Biochemist: The target is a DUF2147 domain-containing protein from Alphaproteobacteria.

Target sequence: MIATAAVALPTLLFAALSPASASEPNGTWAMQNGKVTVKVSNCGSNLCARIVGLKEPISKIDGKPKVDRENPDPSLRNRPLMGLSILVGMKPAGDGQWKGAIYNPDDGKTYSATVTHKGGTMKVKGCVAAVLCKTNTFVKVN

Starting minibinder: MDNYIFDEEEMKKKYPEVVEEMKKGNLEAVKLLFFLLASGDVEEARELKQFIKYLKKKYVLGQ

Computed backbone of the complex, before any changes:
Amino acid sequence: MIATAAVALPTLLFAALSPASASEPNGTWAMQNGKVTVKVSNCGSNLCARIVGLKEPISKIDGKPKVDRENPDPSLRNRPLMGLSILVGMKPAGDGQWKGAIYNPDDGKTYSATVTHKGGTMKVKGCVAAVLCKTNTFVKVN
Amino acid sequence: MDNYIFDEEEMKKKYPEVVEEMKKGNLEAVKLLFFLLASGDVEEARELKQFIKYLKKKYVLGQ
């Protein structure tokens, strides 16, 4: 008769209380300069944002909808800017913040980013080399 | 499109800080200014990139 002593390892279940559920910036947001409007939503446990409005949606070069022309991947350069996801891998970081990356179609580069949601504004901070940052302020649209 | 044509005087008025840093030869500061000045319009950004390329030839490369 084989008696195996079961060692009960006390596993602390990490409480998966998402602090973001009550403070998530889901909805439609316009950049303060008026040039870009994004729709913010959940994509799994991440925060995502897609372009849903552009002040200048039509290219002055060819008269067609603007595309992701600066993308480093040639196979992606013809995808429209309208509907493009710009906040990628944005994970909850507590205190009304999300951390991840922002794709900037202006130069085809991806930057580290922090999204902060407080008081009906959404601030998106993008950084170069972790020390030089720009913050864009978005205001809620409906 | 490396050969996009811009109005030099209009661009100098719009981006004076870029001109000033390029005259000093501060290439890293100009890269920073491009990042800060990017407006969310890819075609404005392309114009600024072409202007920066022009200024670099003029003030840094001696052309």

Structural biologist: All structures and binding outcomes here are computational estimates, and none has been measured.

Biochemist: How does the binder's S39W variant stack up against the starting design, our baseline?

Structural biologist: S39, in a binder loop, hydrogen-bonds to target K35 and, through its backbone, to target N33. Predicted binding falls behind. No reliable pose emerges, so I can only infer that tryptophan is too bulky here.

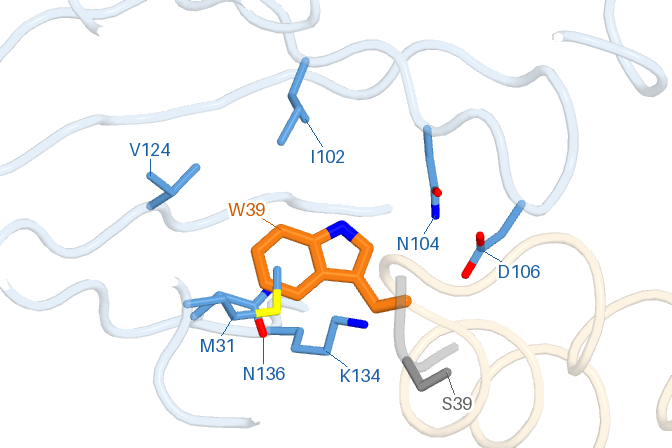
S39W overlaid on the baseline pose, with the old side chain gray, the new one orange and target residues, including M31, N104 and D106, blue. Throughout, dashed lines are the polar contacts of just the one model drawn; the text counts only contacts that most of the models share.

Biochemist: Is binding enhanced by F35T?

Structural biologist: F35, in binder helix 3, rests against target Y111, V128, C133 and K134, with a backbone hydrogen bond to K134. Predicted binding is diminished. The binder's placement becomes uncertain, and small, polar threonine probably cannot cover that largely nonpolar patch.

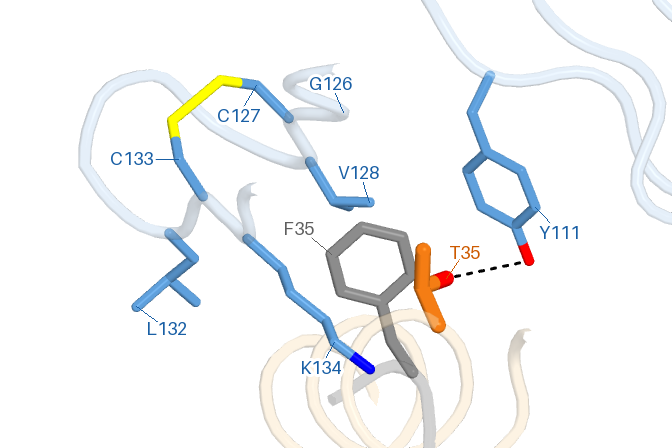
F35T with target Y111, V128, C133 and K134.

Biochemist: Tell me what L32P does to affinity.

Structural biologist: L32, also in helix 3, touches target L132. The mutation lowers predicted affinity and leaves no dependable pose. Proline lacks a backbone amide hydrogen, so it may distort the helix besides sacrificing a hydrophobic contact.

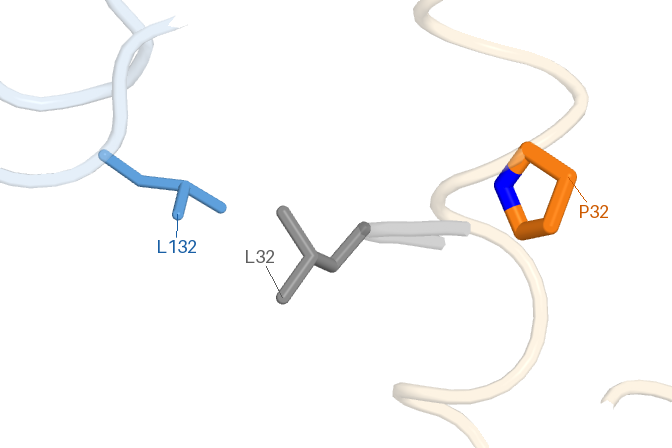
L32P overlaid on the baseline pose beside target L132.

Biochemist: Predict the direction in which E43D shifts affinity.

Structural biologist: E43, in binder helix 4, lies against target S59, I61 and K66, hydrogen-bonding to S59 and the K60 backbone. Predicted affinity shifts upward, making this the baseline. Aspartate keeps those contacts. Binder I5 now reaches target I61, while binder V42 gains target K66 and P105 but loses its backbone bond to target D106. The shorter acid may let the surfaces settle closer.

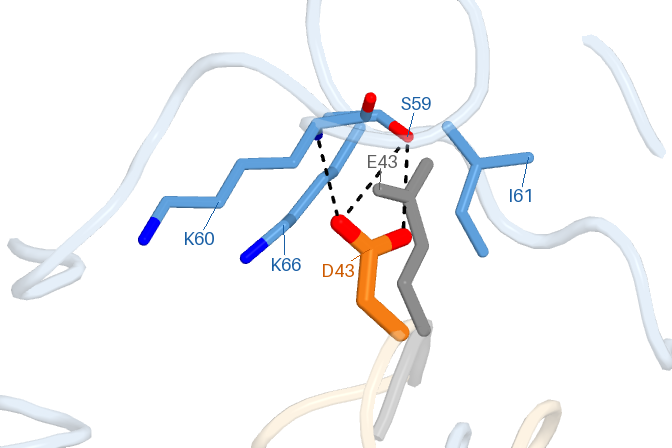
E43D with target S59, K60, I61 and K66.

Biochemist: What is the expected binding outcome of V42D?

Structural biologist: V42, in helix 4, nestles among target K66, L81 and P105. Expect greatly diminished binding. There is no trustworthy pose, but burying a carboxylate against leucine and proline, near the target's acidic D106, is probably costly.

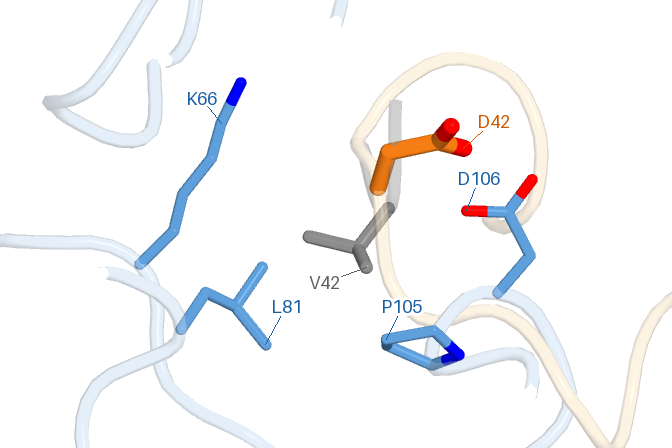
V42D overlaid on the baseline pose among target K66, L81, P105 and D106.

Biochemist: How does F34M compare with the baseline?

Structural biologist: F34, in helix 3, leans on target D107. Predicted binding is roughly level, so phenylalanine stays. Methionine finds no lasting partner, and binder A38 stops touching target D106, which suggests that the ring's contact contributes little.

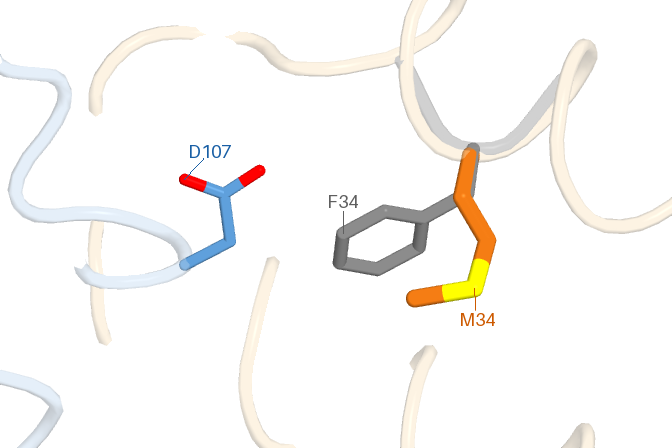
F34M with target D107.

Biochemist: Does S39N enhance binding?

Structural biologist: In this baseline, loop residue S39 touches target K35, and its backbone bonds to target N33 and D106. Predicted binding is enhanced, and the mutation is carried forward. Asparagine preserves those contacts, while binder D41 gains a salt bridge to target K35. A modestly larger polar side chain may help position the loop for that pairing.

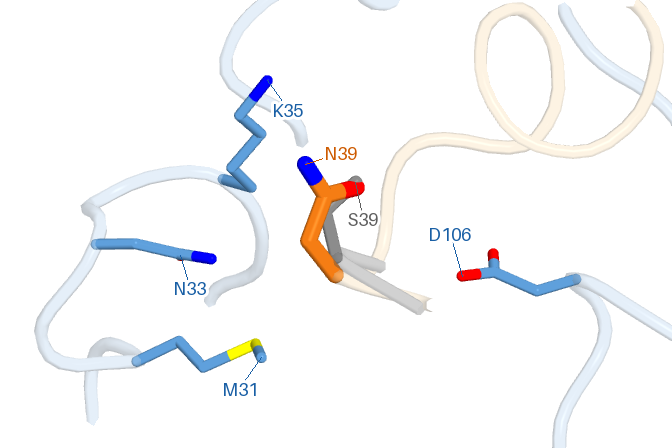
S39N with target M31, N33, K35 and D106.

Biochemist: What does A38Q do to affinity?

Structural biologist: A38, in the same loop, sits against target D106 and makes a backbone hydrogen bond to target K134. The mutation raises predicted affinity and joins the baseline. Glutamine retains both contacts and hydrogen-bonds to target N104 and D107, also resting against the latter, though binder N39 stops touching target K35. The likely benefit is an amide that reaches polar partners unavailable to alanine.

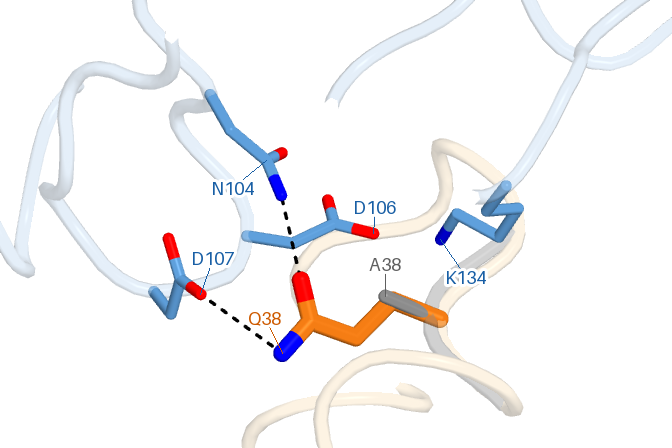
A38Q with target N104, D106, D107 and K134.

Biochemist: Which way does E44W shift affinity?

Structural biologist: E44, in helix 4, forms a salt bridge with target K35. Predicted affinity drops steeply. Tryptophan makes no consistent contact, and binder D43 loses its packing against target K66. Binder D41 now presses against target K35 but lies near the target's like-charged E56. Losing the salt bridge probably matters, perhaps compounded by that repulsion.

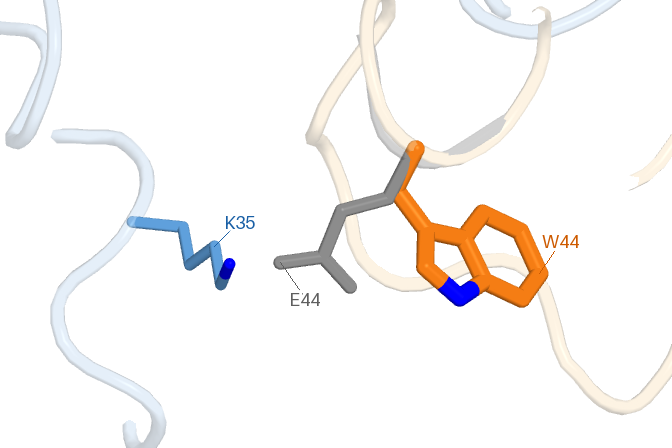
E44W with target K35.

Biochemist: What should we expect from N39Y?

Structural biologist: The loop backbone at N39 bonds to target N33 and D106. Expect much weaker binding. Tyrosine keeps the D106 bond and contacts target M31, V36, I102, N104 and P105, but the binder shifts and the N33 bond disappears. Binder I5 leaves target I61, and binder F35 loses target V128 and its backbone bond to target K134. Accommodating the ring seems to dislodge other anchors.

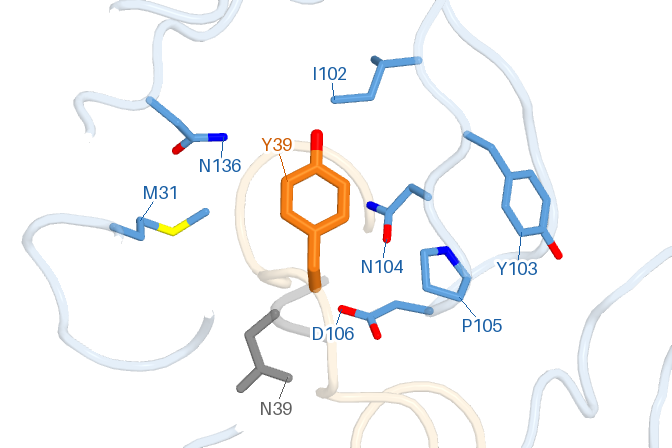
N39Y, with the baseline binder overlaid on the new pose, near target M31, I102, N104 and P105.

Biochemist: Where does D43T stand against the baseline?

Structural biologist: D43, in helix 4, hydrogen-bonds to target S59 and the K60 backbone, and touches target I61 and K66. Predicted binding falls far behind, with no convincing pose. Both glutamate and aspartate make those bonds, so a carboxylate seems important beside this lysine-rich target loop.

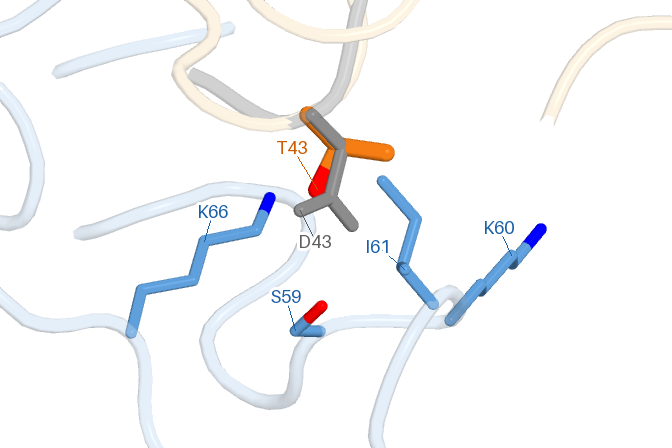
D43T overlaid on the baseline pose with target S59, K60, I61 and K66.

Biochemist: Is binding enhanced by V42Y?

Structural biologist: V42 now contacts target K66, L81, P105 and D106. Predicted binding is diminished. Tyrosine touches target K66, R69 and L81 and bonds to the target's V67 backbone, while binder R46 pairs with target D62. However, binder Q38, N39 and G40 all lose contacts with target D106, suggesting that the ring pries the loop away.

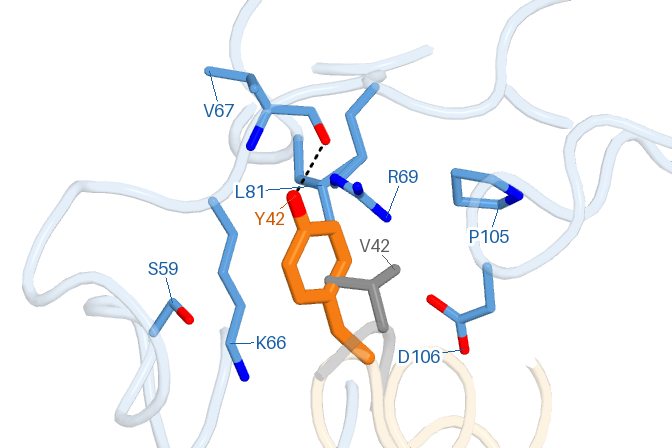
V42Y with target K66, V67, R69, L81 and D106.

Biochemist: Tell me how G40L affects affinity.

Structural biologist: G40, in the binder loop, makes a backbone hydrogen bond to target D106. Predicted affinity is essentially unchanged, so glycine stays. Leucine keeps the bond and reaches target M31, V36 and P105. Its loop neighbours also gain contacts, while binder D43 slips off target K66. The contacts don't explain why the additions bring no benefit.

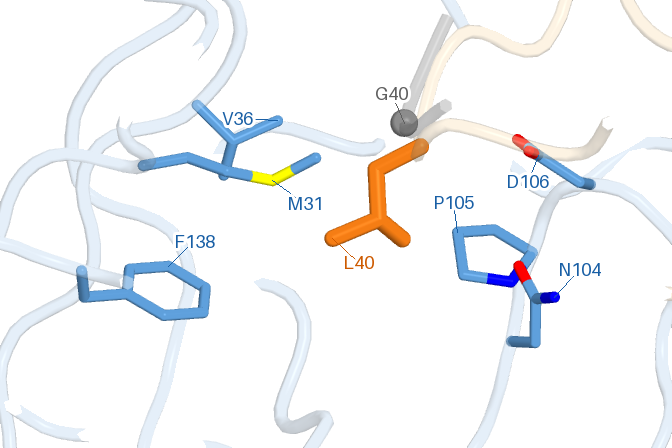
G40L with target M31, V36, P105 and D106.

Biochemist: In which direction does A45R move affinity?

Structural biologist: A45, in helix 4, sits against target D106. Predicted affinity moves sharply downward, and the binder cannot be placed reliably. Although arginine complements aspartate in charge, there is probably too little room for it.

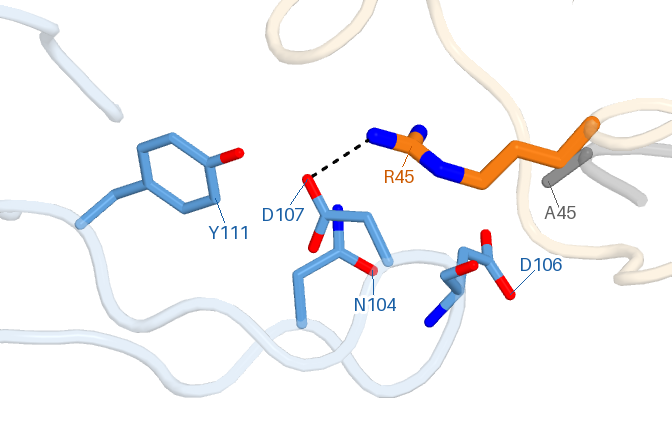
A45R with target N104, D106, D107 and Y111.

Biochemist: What is the expected outcome of D41K?

Structural biologist: D41, in the binder loop, forms salt bridges with target K35 and K66. Expect greatly weakened binding. The pose is unresolved, but reversing the charge presumably turns attraction to those lysines into repulsion.

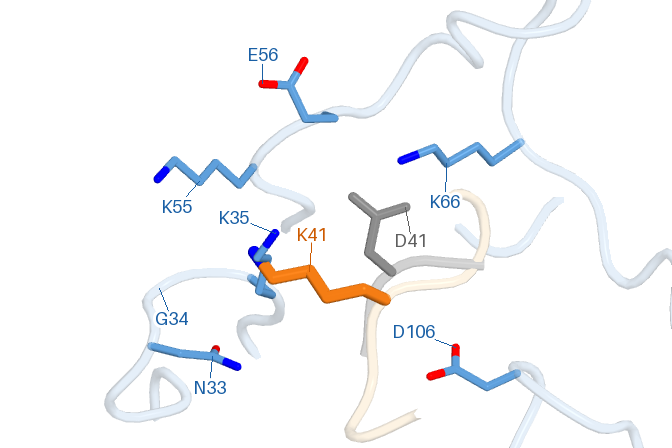
D41K overlaid on the baseline pose near target K35, E56 and K66.

Biochemist: How does V42I stack up?

Structural biologist: V42 still rests among target K66, L81, P105 and D106. Predicted binding is roughly level, so valine stays. Isoleucine keeps those partners and adds target R69 and E70, and both it and binder D41 gain backbone bonds to target D106. The site apparently tolerates a slightly larger aliphatic group without rewarding it.

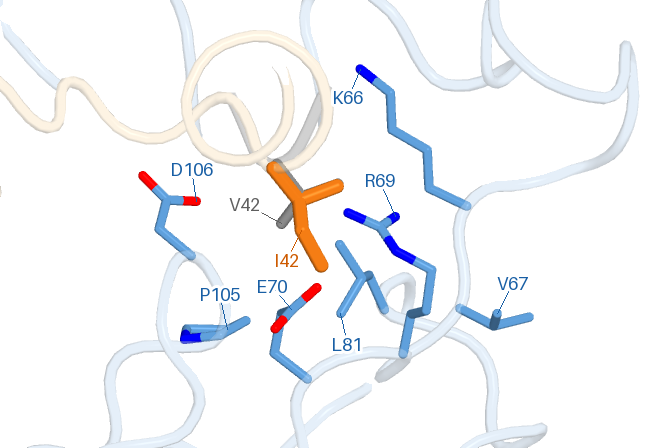
V42I with target K66, R69, E70, L81, P105 and D106.

Biochemist: Which design ranks best overall?

Structural biologist: The A38Q+S39N+E43D variant, which has a confidently modelled interface and is predicted to bind far better than the start.

Its sequence: MDNYIFDEEEMKKKYPEVVEEMKKGNLEAVKLLFFLLQNGDVDEARELKQFIKYLKKKYVLGQ

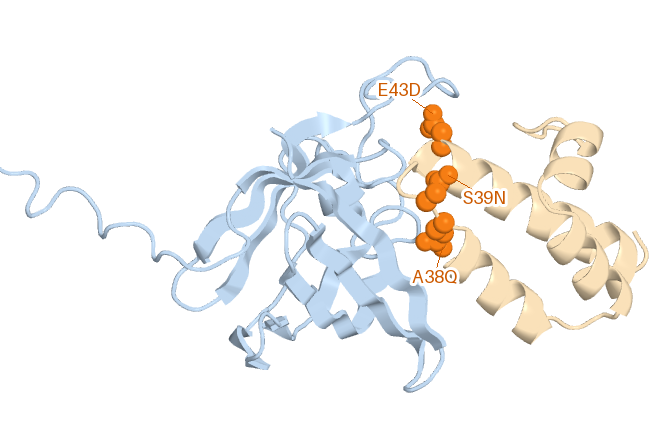
The final complex, with the target pale blue, the binder pale orange and the side chains changed by A38Q+S39N+E43D as orange spheres.

Biochemist: So what does this target want from a binder?

Structural biologist: The predictions favor a binder loop fitted closely around target D106, with backbone bonds from binder positions 39 and 40, and glutamine at 38 reaching target N104 and D107. Position 39 does best with a compact polar residue, asparagine ahead of serine.

They also favor binder acids at 41 and 44, pairing with the target's lysines, and at 43, where aspartate outranks glutamate beside target S59 and K60. Nonpolar support comes from binder L32 and F35 against the target's strands, valine or isoleucine at 42, and a small alanine at 45. Binder positions 34 and 40 tolerate methionine and leucine, respectively.

The predictions disfavor replacing those acids with neutral or positive residues, and placing proline at 32, threonine at 35, aspartate at 42, arginine at 45 or large aromatics at 39 or 42. New contacts seem to help only when the existing anchors stay seated.